# An antibody Fv against a DUF433 domain-containing protein

The surface covered by this antibody Fv consists of two helical stretches and their adjoining loop residues on a DUF433 domain-containing protein from Gloeobacterales. It presents a tryptophan, glutamates and several small alanine and glycine residues.

Target sequence: MTNGRTPTAYRHIELTEDGQAILADSQIKVKQLAAEHTAWGSGPEALVGAHHPLTLAQILSALAYYYDHKEQLDSEIQSDQERTDQQRALQQQQPSPALEKLRALKAAQSIGQTEL

Starting Fv: VH: QVQLTESGPGLVAPSQSLSITCTVSGFSLNKYVLHWVRQPPGKGLEWLVVINRLGITRYNSALKSRLSISKDNSKSQVFLKMNSLQTDDTAMYYCARDLEMEYWGQGTTLTVSS VL: DIELTQSPATLSVTPGDSVSLSCRASQSISGALHWYQQKSHESPRLLIKYGSESVSGIPSRFSGSGSGTDFTLSINSVETEDFGMYFCQQGQKLVATFGGGTKLEIK

Structure prediction before any mutation:
Amino acid sequence: MTNGRTPTAYRHIELTEDGQAILADSQIKVKQLAAEHTAWGSGPEALVGAHHPLTLAQILSALAYYYDHKEQLDSEIQSDQERTDQQRALQQQQPSPALEKLRALKAAQSIGQTEL
Amino acid sequence: QVQLTESGPGLVAPSQSLSITCTVSGFSLNKYVLHWVRQPPGKGLEWLVVINRLGITRYNSALKSRLSISKDNSKSQVFLKMNSLQTDDTAMYYCARDLEMEYWGQGTTLTVSS
Amino acid sequence: DIELTQSPATLSVTPGDSVSLSCRASQSISGALHWYQQKSHESPRLLIKYGSESVSGIPSRFSGSGSGTDFTLSINSVETEDFGMYFCQQGQKLVATFGGGTKLEIK
């Protein structure tokens, strides 16, 4: 029973219901390995070392899938990075309740010159 | 030919800040990963920091509060900055390329002394 | 953090001997283990990468073995140019740690 998974022509690589390529046994996304590979120059041996207990065969299959779908996966990786950056920026616009309380306490004290 | 060359002030007083530069040639900085590694006199190697192709960094956790790394791809330079220098920061400072550190500069000596 | 313990701290040999240098990790690592040579007044030189992978331009008398927590650098028939310091380094999770080093010296 595949839980809505679709096999691919690549050993170890399956597609989720929403079309995401994953390593079947670990559920690690191919685009996660691809992002590391492109950003760090990590070859197959480096990726095996970083992702215990993945095997060299699993890593090589994921990279083969990546290079055959490079334009799509690079676009997804960039879109994910842009979405994460936007979410981080929105969170910075809403300071925590603790920070608001600290600012209120400082405002209640005399404001003088400081050389901090 | 791949070359890495470190340069810095040589001698600095305690409590001051340091900036050391790694100037590279024979490759584009935006295509490779660079490290800083130091070696106190007569002692072993201590890894400090790495910057990847996209500018993402990883730091030696014991030193992270005092270190920063940046690069300028147009000048082919990587910069190490270190604050609050102490005498035990005296060392040879190396830059190195690749995750496996296959290419190294010749190093630059920093002495922290009154 | 992963600690690397190199042993012995100093190894005294006669040229022509074959030797093994040990690097033990405090936790299992999955092969991001590299070996470097450093001669007096020189920069480190990569000898072996990923436990046992050869590096271009390195003499075949150098070889690496081991996995998990125990790694070995072997030098078959030590030459006079081989004397110096040897360091292991792990790169798991994109950070790095060096071992304390083994000094290889002439007996």

All structures and outcomes described here are computed, and none rests on a binding measurement. Binder residues carry the prefix H: (heavy chain) or L: (light chain), and target residues carry none. Numbering is sequential along each chain and follows no antibody scheme. Each mutant is made from, and compared with, the best design so far, called the incumbent.

## The heavy chain around Ala39 and Trp40

The first mutant, H:Asn52Arg/H:Arg58Glu, alters two CDR-H2 residues that lie against Trp40, with the asparagine also touching Ala39. This binder is predicted to be a far weaker hit than the incumbent. No reliable binding pose emerges. Added bulk at H:52 or charge reversal at H:58 could disturb the seating of the tryptophan, but the two effects cannot be separated.

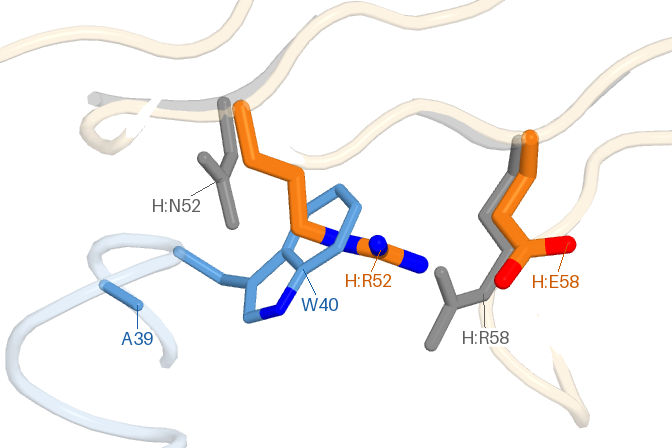
H:Asn52Arg/H:Arg58Glu is laid onto the incumbent's pose near Ala39 and Trp40, with old side chains gray, new ones orange and target residues blue. Only one of the repeated predictions is pictured each time, with dashes for its possible hydrogen bonds; the text counts only contacts that most of the models share.

H:Asn52Leu/H:Ile56Leu/L:Ser30Asn/L:Tyr50Trp changes two neighbours of Trp40, a serine resting on Gly49, and a tyrosine covering Glu45 and Ala46. With these substitutions, the binder ends up binding far worse in the prediction. It cannot be placed with confidence, so no contact explains the loss.

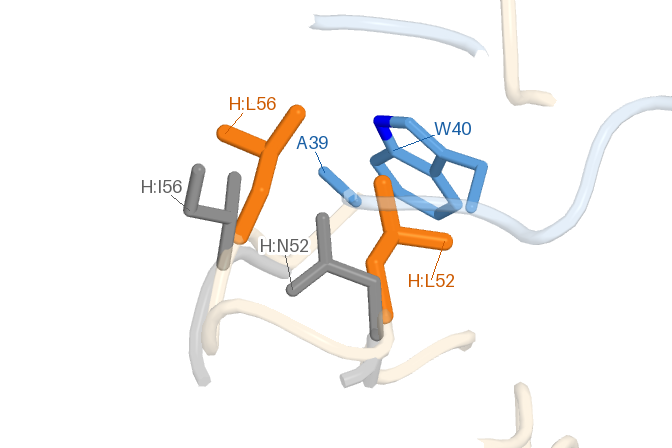
H:Asn52Leu/H:Ile56Leu is superimposed on the incumbent's pose beside Ala39 and Trp40.

H:Val50Thr/H:Arg53Met/H:Leu54Tyr/H:Arg58Val lies wholly in CDR-H2. H:Val50 and H:Arg58 touch Trp40, H:Leu54 touches Ala39, and H:Arg53 hydrogen-bonds to the backbone of Thr38 and Ala39. The set is expected to make a much looser binder than the incumbent. The pose is unresolved, perhaps because so much of the loop's contact surface changes shape at once.

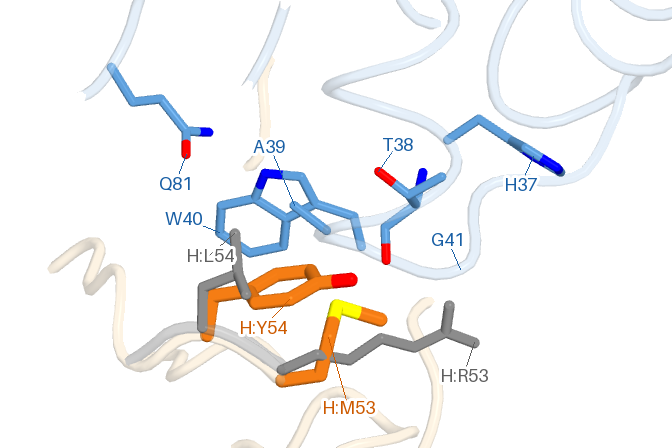
H:Arg53Met/H:Leu54Tyr is overlaid on the incumbent's pose near Thr38, Ala39, Trp40 and Gly41.

H:Arg58Ala/L:Gly51Ala/L:Lys93Asn truncates the arginine on Trp40 and changes two residues with no persistent target contact. For this mutant, computed binding is far lower. No dependable pose results. The arginine is the natural suspect, since its long chain and flat guanidinium group can cover an indole ring in a way that alanine cannot.

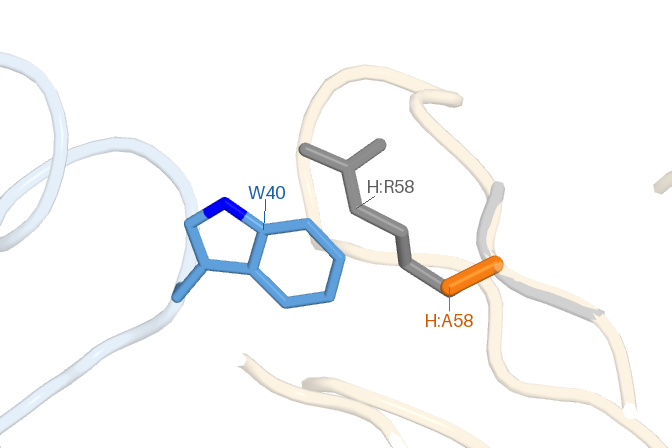
H:Arg58Ala is laid onto the incumbent's pose next to Trp40.

H:Asn52Tyr/H:Leu99Glu replaces the asparagine on Ala39 and Trp40 and the CDR-H3 leucine on Trp40 and Ser42. Against the target, this variant is predicted to perform far worse than the incumbent. Its placement is uncertain. Crowding by tyrosine and the cost of burying a carboxylate are both plausible causes.

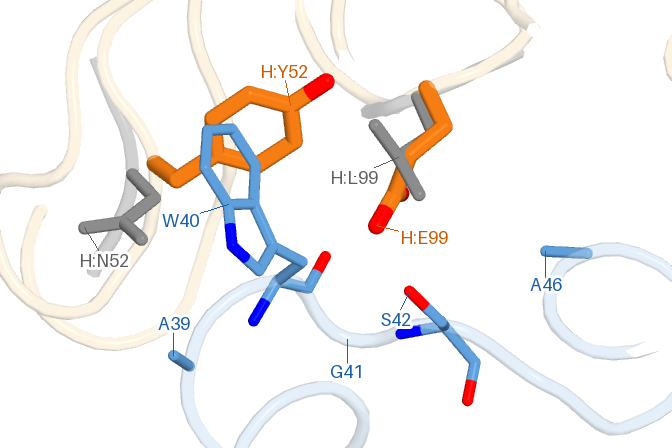
H:Asn52Tyr/H:Leu99Glu is superimposed on the incumbent's pose near Ala39, Trp40 and Ser42.

## The helix bearing Glu45, Ala46 and Gly49

H:Leu99Phe/L:Glu53Ile enlarges the same leucine and removes a CDR-L2 carboxylate that sits close to the like-charged Glu45. The expected effect is that binding gets neither stronger nor weaker, and the starting design remains the incumbent. L:Ile53 rests against Glu45, while H:Phe99 leaves Trp40 and Ser42 for Ala46. Relief of repulsion may be offset by poorer coverage of the tryptophan.

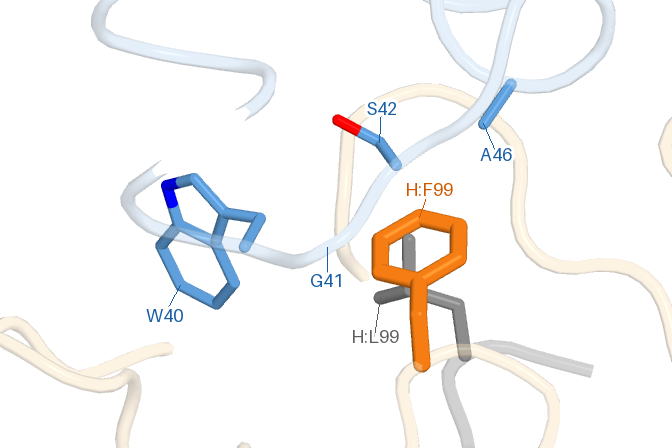
H:Leu99Phe is shown with Trp40, Gly41, Ser42 and Ala46.

L:Gly31Leu/L:Ala32Leu enlarges two small CDR-L1 residues that make no lasting contact with the target. The binder with both leucines is a stronger predicted hit and becomes the incumbent. In a shifted pose, L:Leu31 reaches Glu45, and L:Leu32 lies over Ala46 and Gly49. The leucines probably fill space left open by small residues on both partners, although their individual shares are unknown.

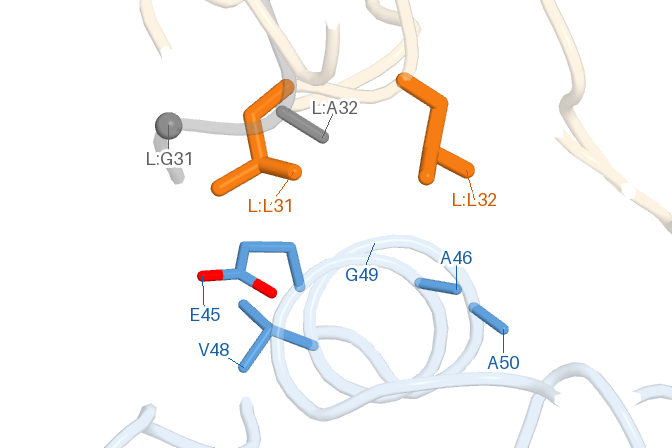
L:Gly31Leu/L:Ala32Leu is shown with Glu45, Ala46, Val48, Gly49 and Ala50.

## Both chains around Trp40 and Glu45

H:Tyr32Lys/H:Arg53Thr/L:Leu94Phe changes a noncontacting CDR-H1 tyrosine, the arginine on Thr38 and Ala39, and a CDR-L3 leucine on Trp40. As for this combination, the modelled binder ends up binding better, and all three substitutions are carried forward. The pose moves again. H:Thr53 gives up Thr38 but keeps the backbone-to-backbone hydrogen bond with Ala39 and adds another bond to that residue's backbone. L:Phe94 spans Glu36 and Trp40, while H:Lys32 stays off the target. The broader ring and the threonine's hydrogen bond may both contribute.

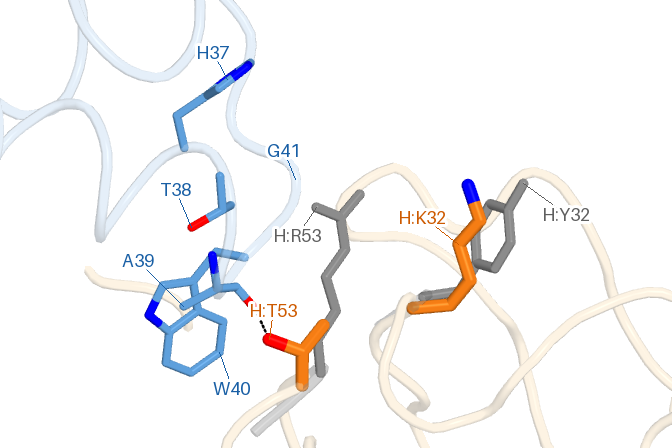
H:Tyr32Lys/H:Arg53Thr is shown with the target segment from His37 to Gly41.

H:Asn52Asp/H:Leu99Phe/L:Tyr50His/L:Phe94Leu alters three residues bordering Trp40, along with the tyrosine on Glu45 and Ala46. These changes are predicted to make the binder much looser than the incumbent. No trustworthy pose is obtained. A new charge beside the indole could be costly, as could undoing the phenylalanine at L:94, but neither is isolated.

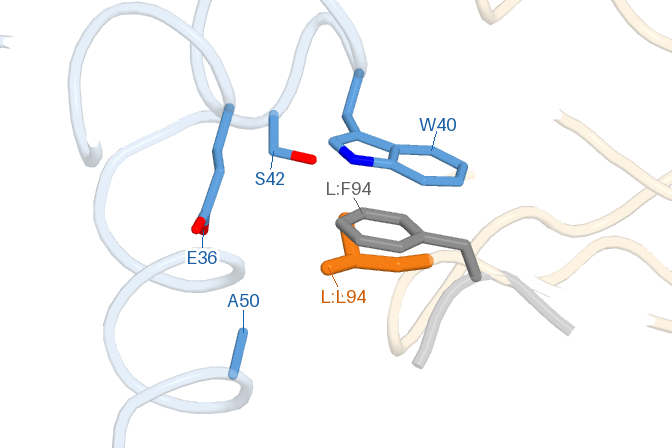
L:Phe94Leu is shown with Glu36, Trp40, Ser42 and Ala50.

H:Val50Glu/H:Ile56Val replaces two aliphatic residues that contact Trp40. For this pair, predicted binding to the target is far lower. The Fv finds no well-defined position. Placing a carboxylate against the largely nonpolar indole seems a likelier cause than trimming the isoleucine by one carbon.

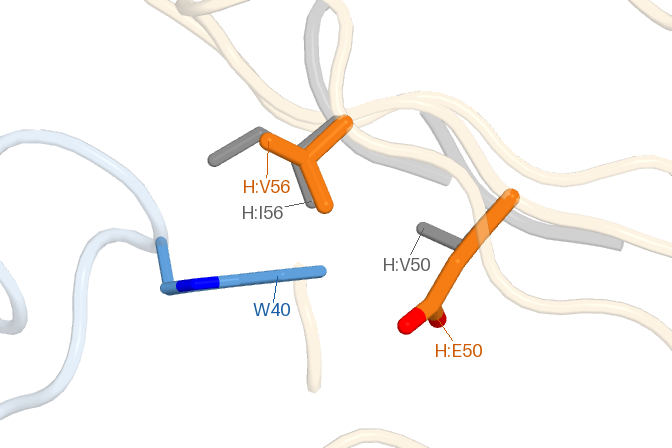
H:Val50Glu/H:Ile56Val is overlaid on the incumbent's pose beside Trp40.

H:Leu34Val/L:Gly51Ala/L:Glu53Lys/L:Lys93Asn reverses the charge near Glu45 and changes three residues without stable contacts. The variant is computed to perform on par with the incumbent and is not retained. L:Lys53 forms a salt bridge with Glu45, L:Leu32 also reaches that glutamate, and L:Asn93 grazes Gly49 and Ala50. As the pose shifts, however, L:Ser30 and L:Leu32 leave Gly49 and L:Tyr50 leaves Ala46, so gains and losses may cancel. The tolerance of L:Gly51Ala/L:Lys93Asn here adds to the earlier suspicion of H:Arg58Ala.

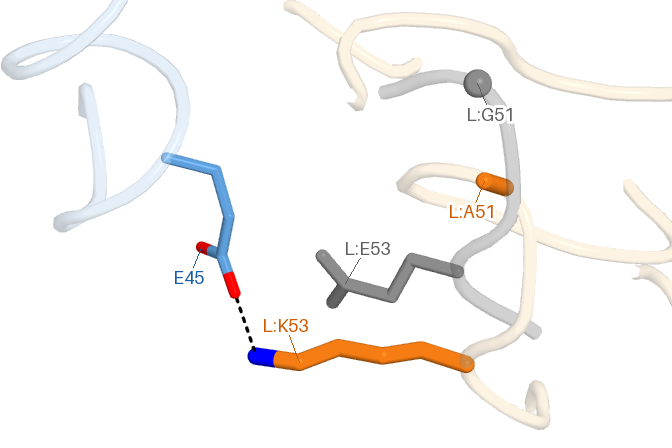
L:Gly51Ala/L:Glu53Lys is shown with Glu45.

H:Val50Thr/L:Phe94Ala puts a hydroxyl where valine meets Trp40 and removes the ring spanning Glu36 and Trp40. The expected effect is that binding gets much weaker. H:Thr50 only brushes the tryptophan, and L:Ala94 keeps Trp40 but loses Glu36. The altered pose also separates L:Ser30 and L:Leu32 from Gly49, suggesting that nonpolar packing around the indole helps to position CDR-L1 as well.

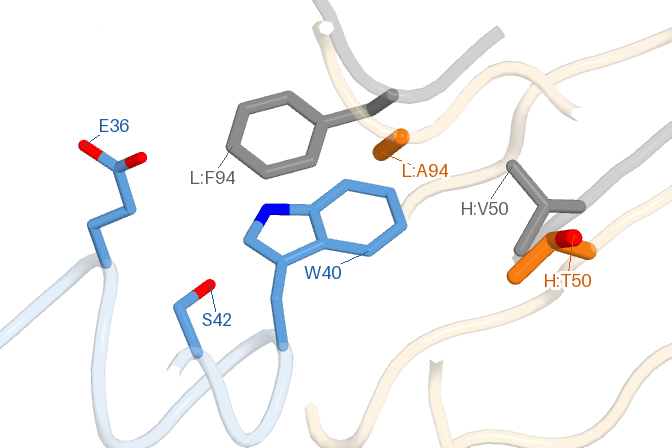
H:Val50Thr/L:Phe94Ala is shown with Glu36, Trp40 and Ser42.

## The segment from Ala39 to Ser42

H:Thr53Leu/H:Thr57Ala replaces the threonine hydrogen-bonded to Ala39 and another that does not engage the target. The resulting binder is a weaker predicted hit than the incumbent. With the pose displaced, H:Leu53 touches Ala39 and Trp40 and keeps the backbone-to-backbone bond, but the threonine's additional bond is gone. Either that loss or an indirect effect of H:Thr57Ala on the loop could be responsible.

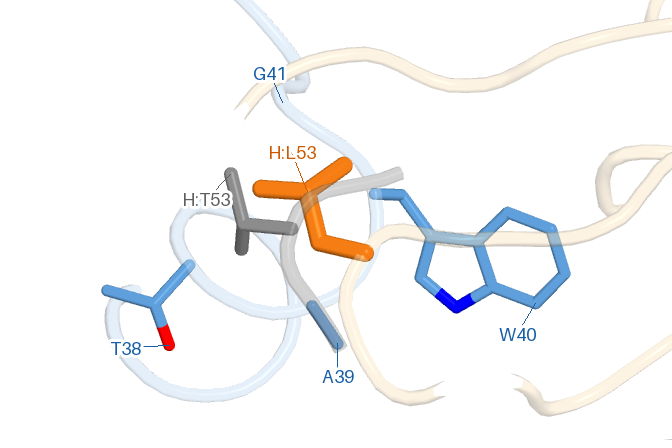
H:Thr53Leu is shown with Thr38, Ala39, Trp40 and Gly41.

H:Leu99Arg/L:Leu32Ser exchanges two leucines for polar residues, the first at Trp40 and Ser42 and the second at Ala46 and Gly49. Here the binder ends up binding far worse in the model. H:Arg99 hydrogen-bonds to Ser42 but no longer covers Trp40, L:Ser32 makes no sustained contact, and the pose shifts L:Ser30 off Gly49. The hydrogen bond apparently cannot repay the nonpolar contact lost on both helices.

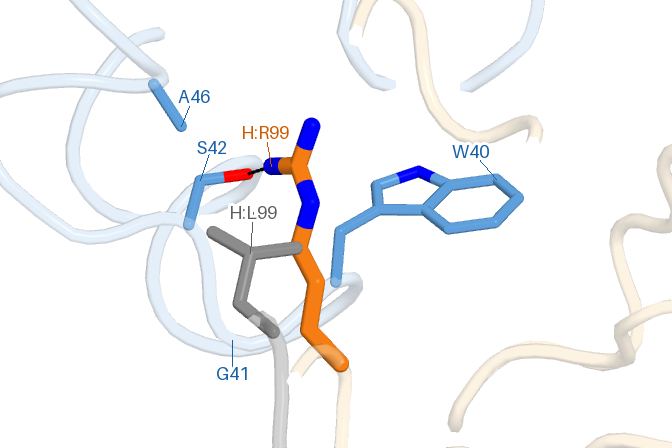
H:Leu99Arg is shown with Trp40, Gly41, Ser42 and Ala46.

H:Val33Asp/H:Thr53Arg/L:Glu53Gln/L:Phe94Val changes the valine and phenylalanine on Trp40, the threonine on Ala39 and the glutamate near Glu45. Relative to the incumbent, it is expected to be a much looser binder. The pose is too uncertain to assign contacts. An aspartate beside the indole and a smaller residue at L:94 are reasonable suspects, given the similar changes in earlier mutants.

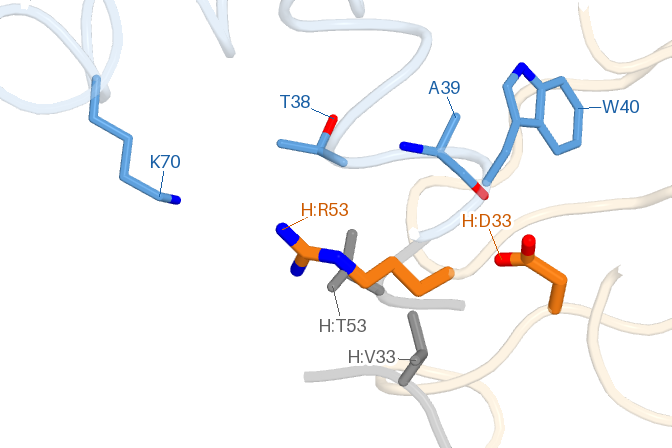
H:Val33Asp/H:Thr53Arg is shown with Thr38, Ala39, Trp40 and Lys70.

## CDR-H2 and the light-chain edge near Gly49

H:Ile56Glu/L:Leu32Asn/L:Ala96Gly replaces the isoleucine on Trp40, the leucine on Ala46 and Gly49, and a noncontacting CDR-L3 alanine. For this mutant, computed binding is lower. H:Glu56 makes only glancing contact with Trp40, as does L:Asn32 with Glu45, Ala46 and Gly49. In the new pose, L:Gln92 meets Gly49 and hydrogen-bonds to its backbone, while L:Ser30 loses Gly49 and L:Tyr50 loses Ala46. Polar side chains again appear to be poor replacements for aliphatic ones.

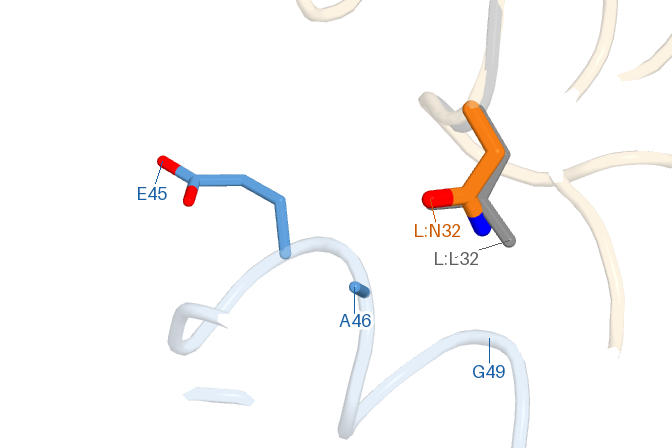
L:Leu32Asn is shown with Glu45, Ala46 and Gly49, with the incumbent laid onto the mutant's pose.

H:Val50Leu/L:Ser30Leu/L:Glu53Arg enlarges residues touching Trp40 and Gly49 and places a positive charge near Glu45. Against the target, the variant is predicted to perform worse than the incumbent. H:Leu50 still contacts Trp40, L:Leu30 skims Gly49, and L:Arg53 forms a salt bridge with Glu45. As with lysine at L:53, the bridge comes with a shift that takes L:Leu32 off Gly49 and L:Tyr50 off Ala46. That lost packing, or the extra bulk at H:50, may outweigh the charge pairing.

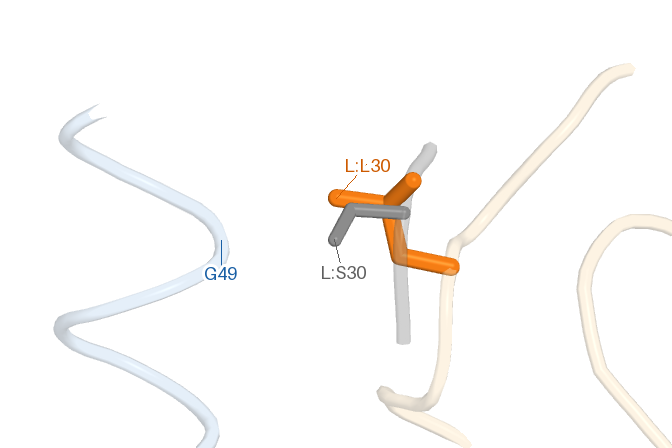
L:Ser30Leu is shown with Gly49.

H:Thr53Leu/L:Ile29Val/L:Ser30Lys/L:Glu53Leu changes the threonine on Ala39, a noncontacting isoleucine, the serine on Gly49 and the glutamate near Glu45. The predicted effect is that binding gets stronger, and this mutant becomes the incumbent. H:Leu53 keeps its backbone bond to Ala39 and lies along Ala39, Trp40 and Gly41. L:Lys30 reaches His52, and L:Leu53 rests on Glu45 without charge repulsion. As the pose adjusts, H:Asn52 hydrogen-bonds to the Ala39 backbone and L:Leu31 settles on Gly49 with a backbone-to-backbone bond, although L:Leu32 loses Ala46. Because H:Thr53Leu also occurs in a mutant that fares worse, the gain may stem from the light-chain substitutions or depend on the combination.

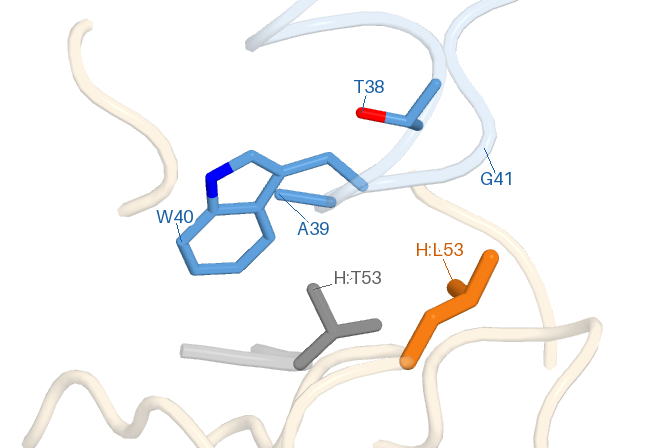
H:Thr53Leu is shown in this mutant beside Thr38, Ala39, Trp40 and Gly41.

## The interface as a whole

This last mutant is the best design overall, with a confidently modelled interface and far better predicted binding than the start. It carries H:Tyr32Lys/H:Arg53Leu and L:Ile29Val/L:Ser30Lys/L:Gly31Leu/L:Ala32Leu/L:Glu53Leu/L:Leu94Phe.

Final Fv: VH: QVQLTESGPGLVAPSQSLSITCTVSGFSLNKKVLHWVRQPPGKGLEWLVVINLLGITRYNSALKSRLSISKDNSKSQVFLKMNSLQTDDTAMYYCARDLEMEYWGQGTTLTVSS VL: DIELTQSPATLSVTPGDSVSLSCRASQSVKLLLHWYQQKSHESPRLLIKYGSLSVSGIPSRFSGSGSGTDFTLSINSVETEDFGMYFCQQGQKFVATFGGGTKLEIK

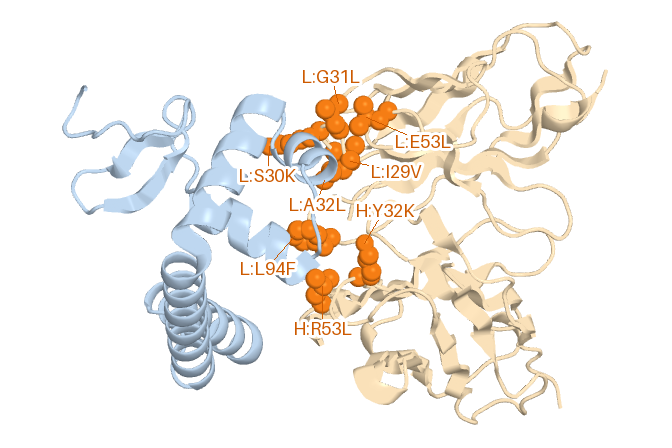
The final complex is shown with the target pale blue, the binder pale orange and the side chains that differ from the start as orange spheres.

The predictions favor a close, largely nonpolar enclosure for Trp40, with valines at H:33 and H:50, leucine at H:99 and phenylalanine at L:94, completed by H:Asn52 and H:Arg58. Every mutant that replaces either of those last two fares far worse, though always with other substitutions present. At Ala39, they favor hydrogen bonds to the target backbone from H:Asn52 and the main chain of H:53, with leucines at H:53 and H:54 lying alongside.

On the other helix, the favored design covers the small residues Gly49 and Ala50 with leucines at L:31 and L:32, keeps L:Tyr50 over Glu45 and Ala46, and extends L:Lys30 to His52. Glu45 meets a leucine at L:53 and pairs its charge with the framework residue L:Lys49, whereas mutants that form the salt bridge from L:53 show no net predicted gain. The predictions argue against acidic residues around Trp40, smaller side chains at H:58 or L:94, and polar replacements for the leucines at H:99 and L:32.